Let's begin with the surface our binder covers on a nucleoside triphosphate pyrophosphatase from Gammaproteobacteria. On one side is a helix near the start of the target chain. Beside it lies a stretch of loops, strand and short helices, with greasy side chains bordered by charged ones. The binder is a helical miniprotein of 86 residues.

Here is the target: MPTNKQLVLASSSPFRRSLLAQLLIEFTVIIPNIDESPQIGEMPWDLVERLSVAKAHAVLSKAPNSLIIGSDQVSVNDGVIVGKPSNRQDAINQLMAASGKTIDLFTGVALIDSDTGDTKSEVVKFSVDFRKLTLDMIDRYLIKEQPFGSCGSLQADGLGIALLNRLRGDDPTALIGLPLTVLVRMLEAADYQII

And here is the starting binder: SEVADRLRIEIVALLFRIHRAIAELFERGDDNALLREKLARLLRKARALDAAYVRISDDITPEEEAEIRRLLREFSAELAEIRREM

The two are predicted to dock like this:
Amino acid sequence: MPTNKQLVLASSSPFRRSLLAQLLIEFTVIIPNIDESPQIGEMPWDLVERLSVAKAHAVLSKAPNSLIIGSDQVSVNDGVIVGKPSNRQDAINQLMAASGKTIDLFTGVALIDSDTGDTKSEVVKFSVDFRKLTLDMIDRYLIKEQPFGSCGSLQADGLGIALLNRLRGDDPTALIGLPLTVLVRMLEAADYQII
Amino acid sequence: SEVADRLRIEIVALLFRIHRAIAELFERGDDNALLREKLARLLRKARALDAAYVRISDDITPEEEAEIRRLLREFSAELAEIRREM
Repeated sequence: MPTNKQLVLASSSPFRRSLLAQLLIEFTVIIPNIDESPQIGEMPWDLVERLSVAKAHAVLSKAPNSLIIGSDQVSVNDGVIVGKPSNRQDAINQLMAASGKTIDLFTGVALIDSDTGDTKSEVVKFSVDFRKLTLDMIDRYLIKEQPFGSCGSLQADGLGIALLNRLRGDDPTALIGLPLTVLVRMLEAADYQII
Repeated sequence: SEVADRLRIEIVALLFRIHRAIAELFERGDDNALLREKLARLLRKARALDAAYVRISDDITPEEEAEIRRLLREFSAELAEIRREM
């Protein structure tokens, strides 16, 4: 029997809002405020899973009779978590370090039933191969895209796709920040009717 | 193969351009229902193309490549028409 619960997206990301809207379902957005700092020794996949759950949990009291979606993403270069750049020079450094390499993105997605507390979470890996980048390419990209809110300075749903040679993963929505194929399965498992 | 890799980039780039157009309409509200439906239909076609590519081996035939490129041109033109109405 399909549930009558409401759907809530716990995110400040306009890209995640737009991705979720593609499912042609109604939902509301509540912006979470949490400490997103990594814990000591935390692996990237553990970090995004924990933060995805934490974001959904942070809006729990504001979302009765709801299924709450949280999500988080990090970029990983040679085993090192690469977050959002702190300034333009950091963005240059991040992109130079990614030049000619395969970069892994880990995206967590969590679903919490606000009435029962039942919590599900998944982590999706998506990898990209960067072109060899020159400083001139990076400079022009940064002027046009201003990707300072994106992990590793890669905004792939915009001009950032032009910096890439290869995409490694089944679901490109994971690259943007909300793995829709995984999310749909999670919602169906919670008796939320999508189709 | 490098051809297959380049084609996947082109397909996904198109998906992301459609997604961006949807995001722009989402911010406008219900007055754009017709454009929303046009974009949703275009998105479904582009997703089907990516899904079909994911099932194809790395050995894309010249016929498959030509068909994919034809569809990319067709979908890009449709997006451009929708964009002019936005």

Every structure and outcome I describe is computed, with no experiment behind it. We compare each mutant with the parent sequence, meaning the best design so far.

We start with alanine in place of Val12, on the binder's first helix. We examine binding to the target, and the predicted result is a large loss relative to the parent sequence. Valine nestles against the target's Ile161, Leu167 and Pro172, while the mutant has no reliable placement. Alanine is presumably too small to fill that hydrophobic space.

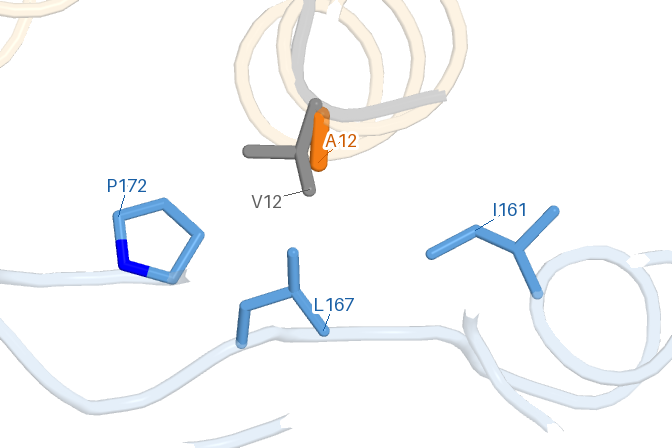
Alanine in place of Val12, overlaid on the parent's pose near target Ile161, Leu167 and Pro172, with the old side chain gray, the new one orange and target residues blue. Only one of the repeated predictions is pictured each time, with dashes for its possible hydrogen bonds; the text counts only contacts that most of the models share.

With valine in place of Ile9, aspartate in place of Phe16 and leucine in place of Phe26, the binder is predicted to lose much of its affinity. No convincing complex emerges. Phe16 normally covers the target's Ala156, Asp157, Ile161, Pro172, Leu175 and Ile176. Burying a negative charge there, beside another aspartate, is a likely problem, though the other swaps may contribute.

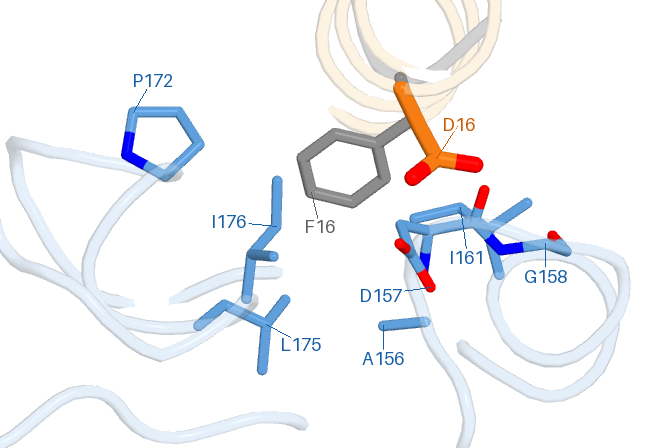
Aspartate in place of Phe16, overlaid on the parent's pose near target Asp157, Ile161 and Ile176.

For histidine in place of Phe16 alone, we'd expect binding to be far weaker than the parent's. The model cannot settle on a pose. Histidine keeps a flat ring, but its nitrogens need hydrogen-bond partners, so I infer that it is too polar for this mostly greasy patch.

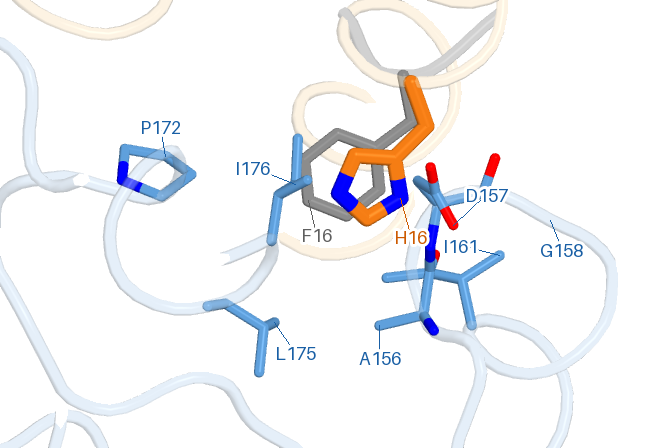
Histidine in place of Phe16, overlaid on the parent's pose near target Ile161, Leu175 and Ile176.

Now take isoleucine in place of Val12, leucine in place of Ala13 and arginine in place of Leu15. Per the model, these probably impair recognition severely, leaving no dependable pose. Val12 and Ala13 both lie against the target's Ile161, so larger side chains may crowd it. Leu15 has no steady contact, but its new charge could also matter.

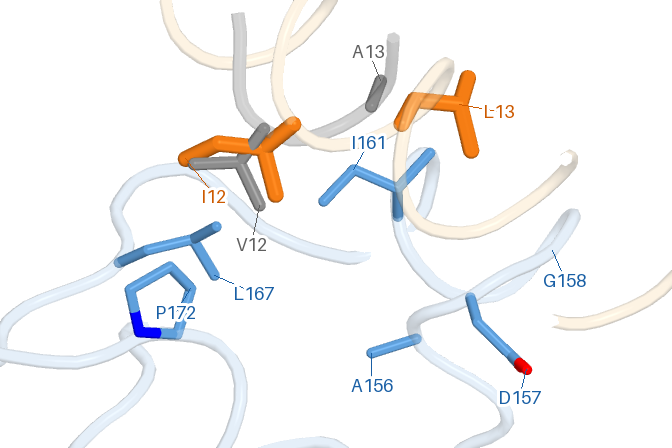
Isoleucine in place of Val12 and leucine in place of Ala13, near target Ile161, Leu167 and Pro172.

Next we examine proline in place of Arg8 with leucine in place of Ile9, and predicted binding falls far below the parent's. The placement becomes uncertain. Arg8 had hydrogen-bonded to the backbone of the target's Gly169 and Asp170. Proline cannot do that, and it tends to disrupt a helix.

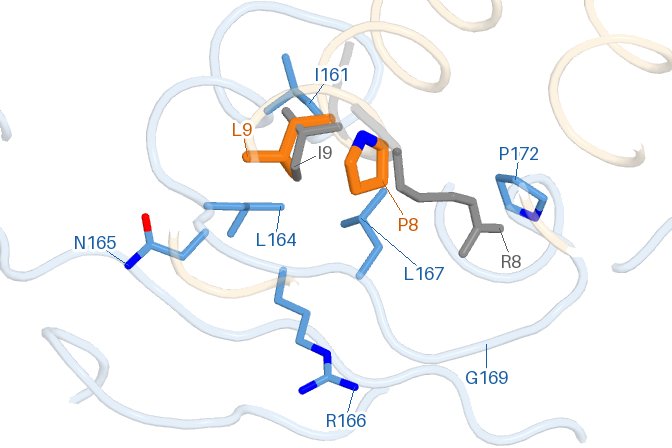
Proline in place of Arg8 and leucine in place of Ile9, overlaid on the parent's pose near target Ile161, Leu167 and Gly169.

After putting leucine in place of Ile9 and methionine in place of Leu15, we get about the same predicted affinity as the parent. Leucine keeps isoleucine's contacts with the target's Ile161, Leu164, Asn165 and Leu167, giving up Arg166, while methionine grazes Pro172. Since leucine is tolerated here, proline becomes the main suspect in the previous mutant. We keep the parent sequence.

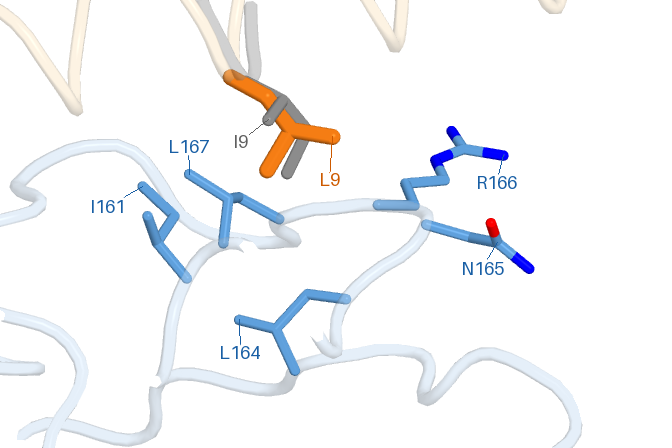
Leucine in place of Ile9, near target Ile161, Leu164 and Leu167.

For glutamine in place of Leu15, alanine in place of Phe16 and glutamate in place of His19, we'd expect much weaker binding. No trustworthy pose remains. Alanine removes the large hydrophobic ring, and glutamate replaces a histidine that rests on the target's Ser18 and Leu19 and hydrogen-bonds to Gln22. Either change could be costly.

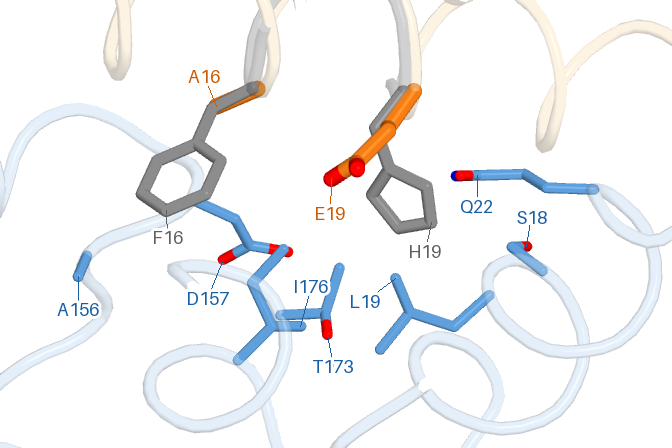
Alanine in place of Phe16 and glutamate in place of His19, overlaid on the parent's pose near target Ser18, Gln22 and Ile176.

Consider threonine in place of Asp5, isoleucine in place of Ala23 and leucine in place of Phe26. Per the model, they probably harm recognition a great deal. Threonine still touches the target's Arg166 but cannot form aspartate's salt bridge. Isoleucine leans more on the target's Ser18, and leucine only brushes Ala21, where phenylalanine sat snugly. The lost charge pair is a plausible cause, though it isn't tested alone.

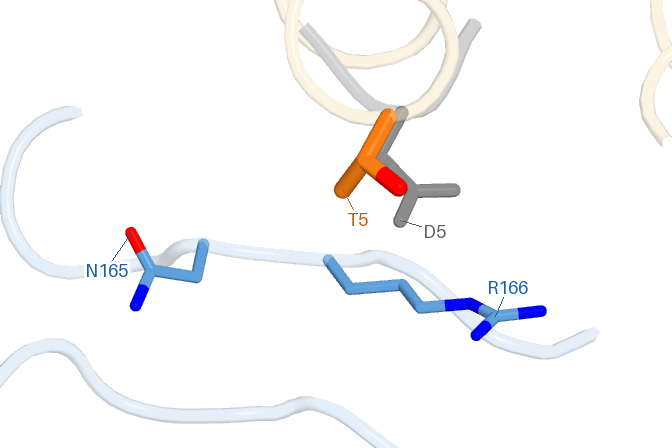
Threonine in place of Asp5, near target Asn165 and Arg166.

We turn to serine in place of Arg8, glutamine in place of Ile9 and asparagine in place of Phe16, and the computed result is a large loss of binding. The complex is poorly defined. Serine is probably too short for arginine's hydrogen bonds, and both amides bring polar groups to surfaces that hydrophobic side chains had covered.

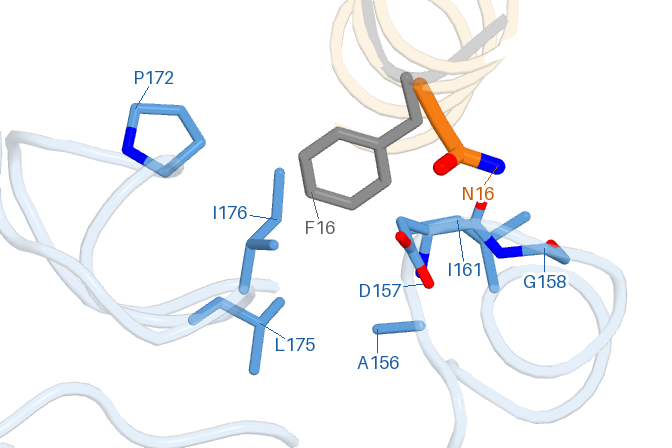
Asparagine in place of Phe16, overlaid on the parent's pose near target Asp157, Ile161 and Ile176.

With methionine in place of Phe16 and alanine in place of Arg44, the binder shows a predicted gain in affinity. Methionine covers less of the target, retaining Ala156, Asp157 and Ile176, but its neighbours make new contacts: binder Arg8 with target Leu167, binder Arg17 with target Asp157, and binder His19 with target Phe15. A flexible hydrophobic chain may let the helix seat better. Position 44, on the second helix, has no steady contact before or after, although it could help indirectly. This mutant becomes the parent sequence.

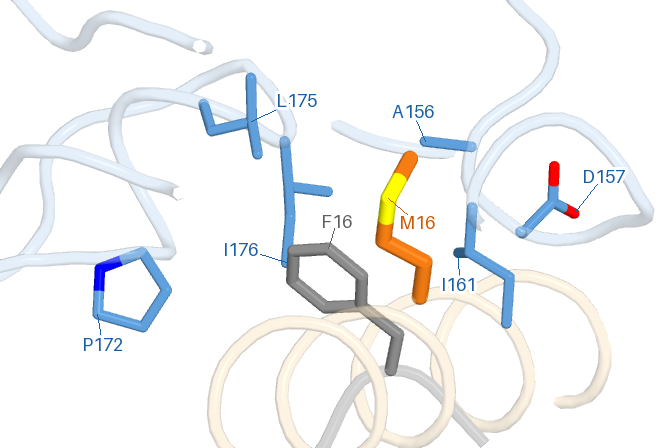
Methionine in place of Phe16, near target Ala156, Asp157 and Ile176.

For proline in place of Ser57, in a binder loop, we'd expect far weaker binding than the new parent's. Neither residue steadily touches the target. Yet the contacts just gained by binder Arg8, Arg17 and His19 disappear, while Val12 picks up the target's Ile161. Local contacts don't explain this; perhaps a stiffer loop shifts the helices.

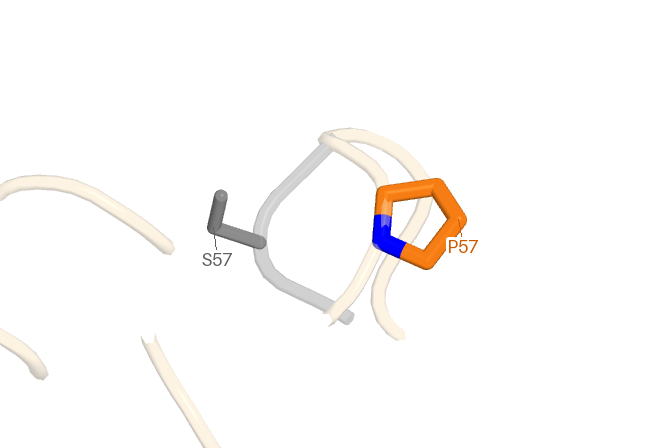
Proline in place of Ser57, with the old binder overlaid on the new pose and no target residue close enough to draw.

Per the model, alanine in place of Arg47, on the second helix, probably enhances recognition greatly. Arginine lay against the target's Gln22, which alanine hardly reaches. Instead, binder Ala46 meets Gln22, binder Asp50 hydrogen-bonds to it, and binder Leu43 reaches the target's Ala21. Removing the long side chain seems to let this helix settle closer. The gain comes even though binder Arg8 loses its contacts with Leu167 and Gly169, and Val12 leaves Pro172. We carry this swap forward.

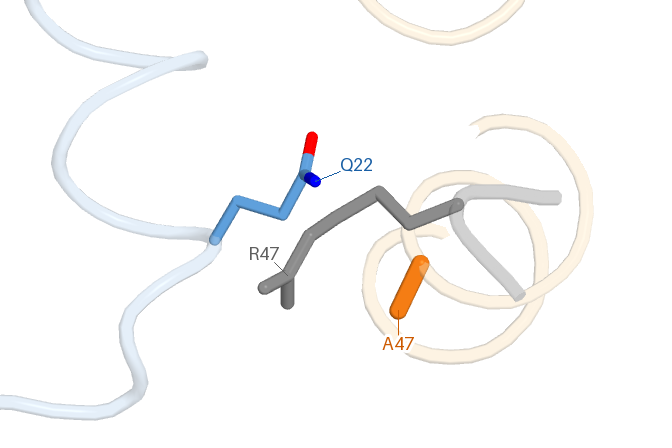
Alanine in place of Arg47 near target Gln22, with the old binder overlaid on the new pose.

Now we examine isoleucine in place of His19, tryptophan in place of Ala46 and leucine in place of Tyr53. The predicted result is a large loss, with no credible pose. Isoleucine cannot make histidine's hydrogen bonds to the target's Ser18 and Gln22, nor can leucine make tyrosine's to the Gly169 backbone. Tryptophan may also crowd Gln22. We can't separate these effects.

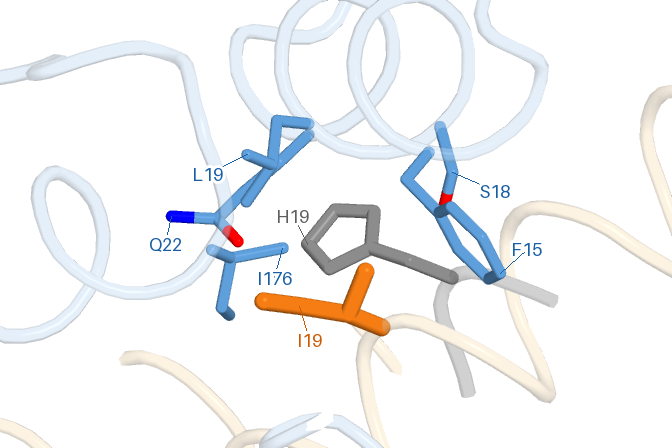
Isoleucine in place of His19, near target Phe15, Ser18 and Gln22.

After putting aspartate in place of Glu27, arginine in place of Ala46 and tryptophan in place of Tyr53, we see a steep drop in predicted affinity. Aspartate skims the target's Pro14, and arginine hydrogen-bonds to Gln22. Tryptophan keeps Pro172, adds Phe126 and trades the backbone bond at Gly169 for one at Asp170. These reasonable-looking contacts don't account for the loss, though extra bulk might strain the fit.

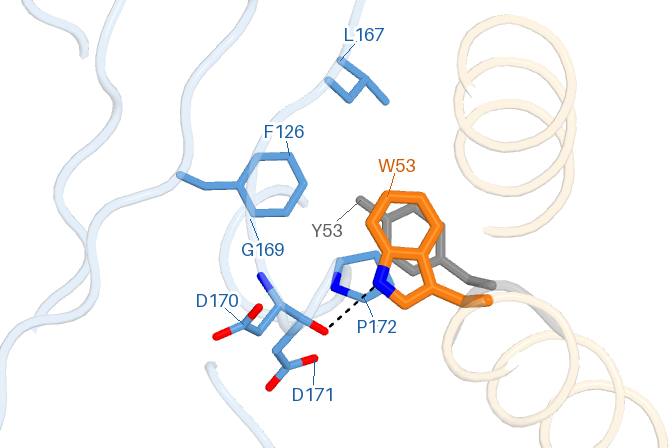
Tryptophan in place of Tyr53, near target Phe126, Asp170 and Pro172.

For leucine in place of Phe26, threonine in place of Asp50 and methionine in place of Val54, we'd expect stronger binding than the parent's. Leucine gives up the target's Ala21 but stays against its Arg17, adding a backbone hydrogen bond. Threonine preserves the bond to Gln22 and also touches Pro172. Methionine reaches Asp171, Pro172 and Thr181, where valine only grazed Asp170. Binder Tyr53 also gains the target's Phe126. Fuller packing by the second helix is a plausible reason, but the swaps share the credit, and we carry them all forward.

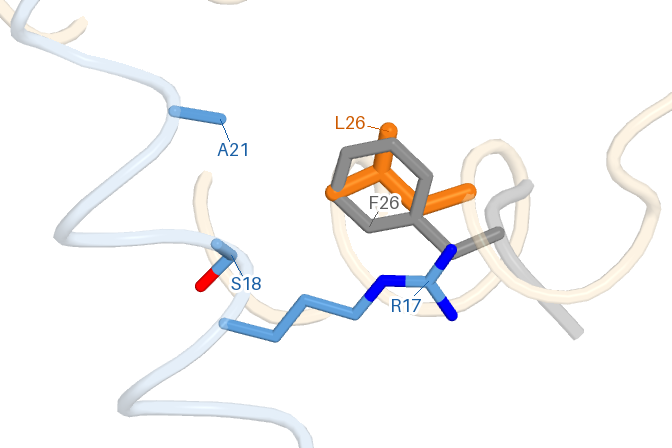
Leucine in place of Phe26, near target Arg17, Ser18 and Ala21.

Take glutamate in place of Leu15, tyrosine in place of Leu26 and glutamate in place of Met54. Per the model, they probably damage recognition badly, and no clear pose survives. Binder Leu15 by now rests on the target's Pro172 and Ile176, so both glutamates put charge where hydrophobic chains were packing, one of them beside the target's Asp171. Tyrosine's bulk near the target's Arg17 may add to the trouble.

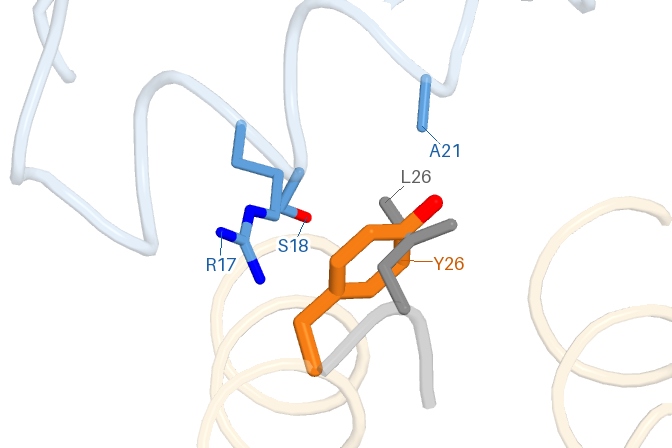
Tyrosine in place of Leu26, near target Arg17, Ser18 and Ala21.

The best design therefore carries Met16, Leu26, Ala44, Ala47, Thr50 and Met54. It is predicted to bind far better than the start, with a confidently modelled interface.

Here is its sequence: SEVADRLRIEIVALLMRIHRAIAELLERGDDNALLREKLARLLAKAAALTAAYMRISDDITPEEEAEIRRLLREFSAELAEIRREM

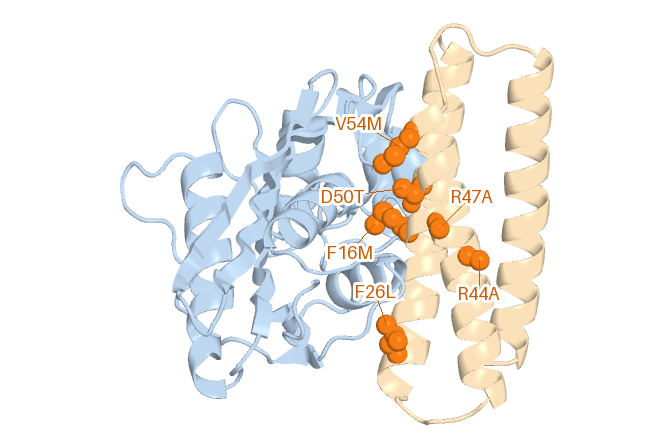
The whole final complex, with the target pale blue, the binder pale orange and the side chains that differ from the start as orange spheres.

So what does this target want? The predictions favor a hydrophobic face on the binder's first helix: isoleucine or leucine at 9, valine at 12, and methionine at 16, covering the target from Ile161 and Leu167 across to Ile176. Around that face, the best design keeps polar partners, with binder Asp5 paired to target Arg166, binder Arg20 paired to target Asp157, and binder His19 hydrogen-bonded to target Ser18 and Gln22.

On the second helix, they favor alanine at 47, making room near the target's Gln22. The best design also has a small residue at 46, threonine at 50 for a hydrogen bond, and tyrosine at 53 and methionine at 54 packed around the target's Pro172, although these are only tested in combinations.

They argue against shrinking position 12, making position 16 polar, or putting proline at 57. More tentatively, avoid proline at 8, bulk at 13 or 46, and charge at 15 or 54.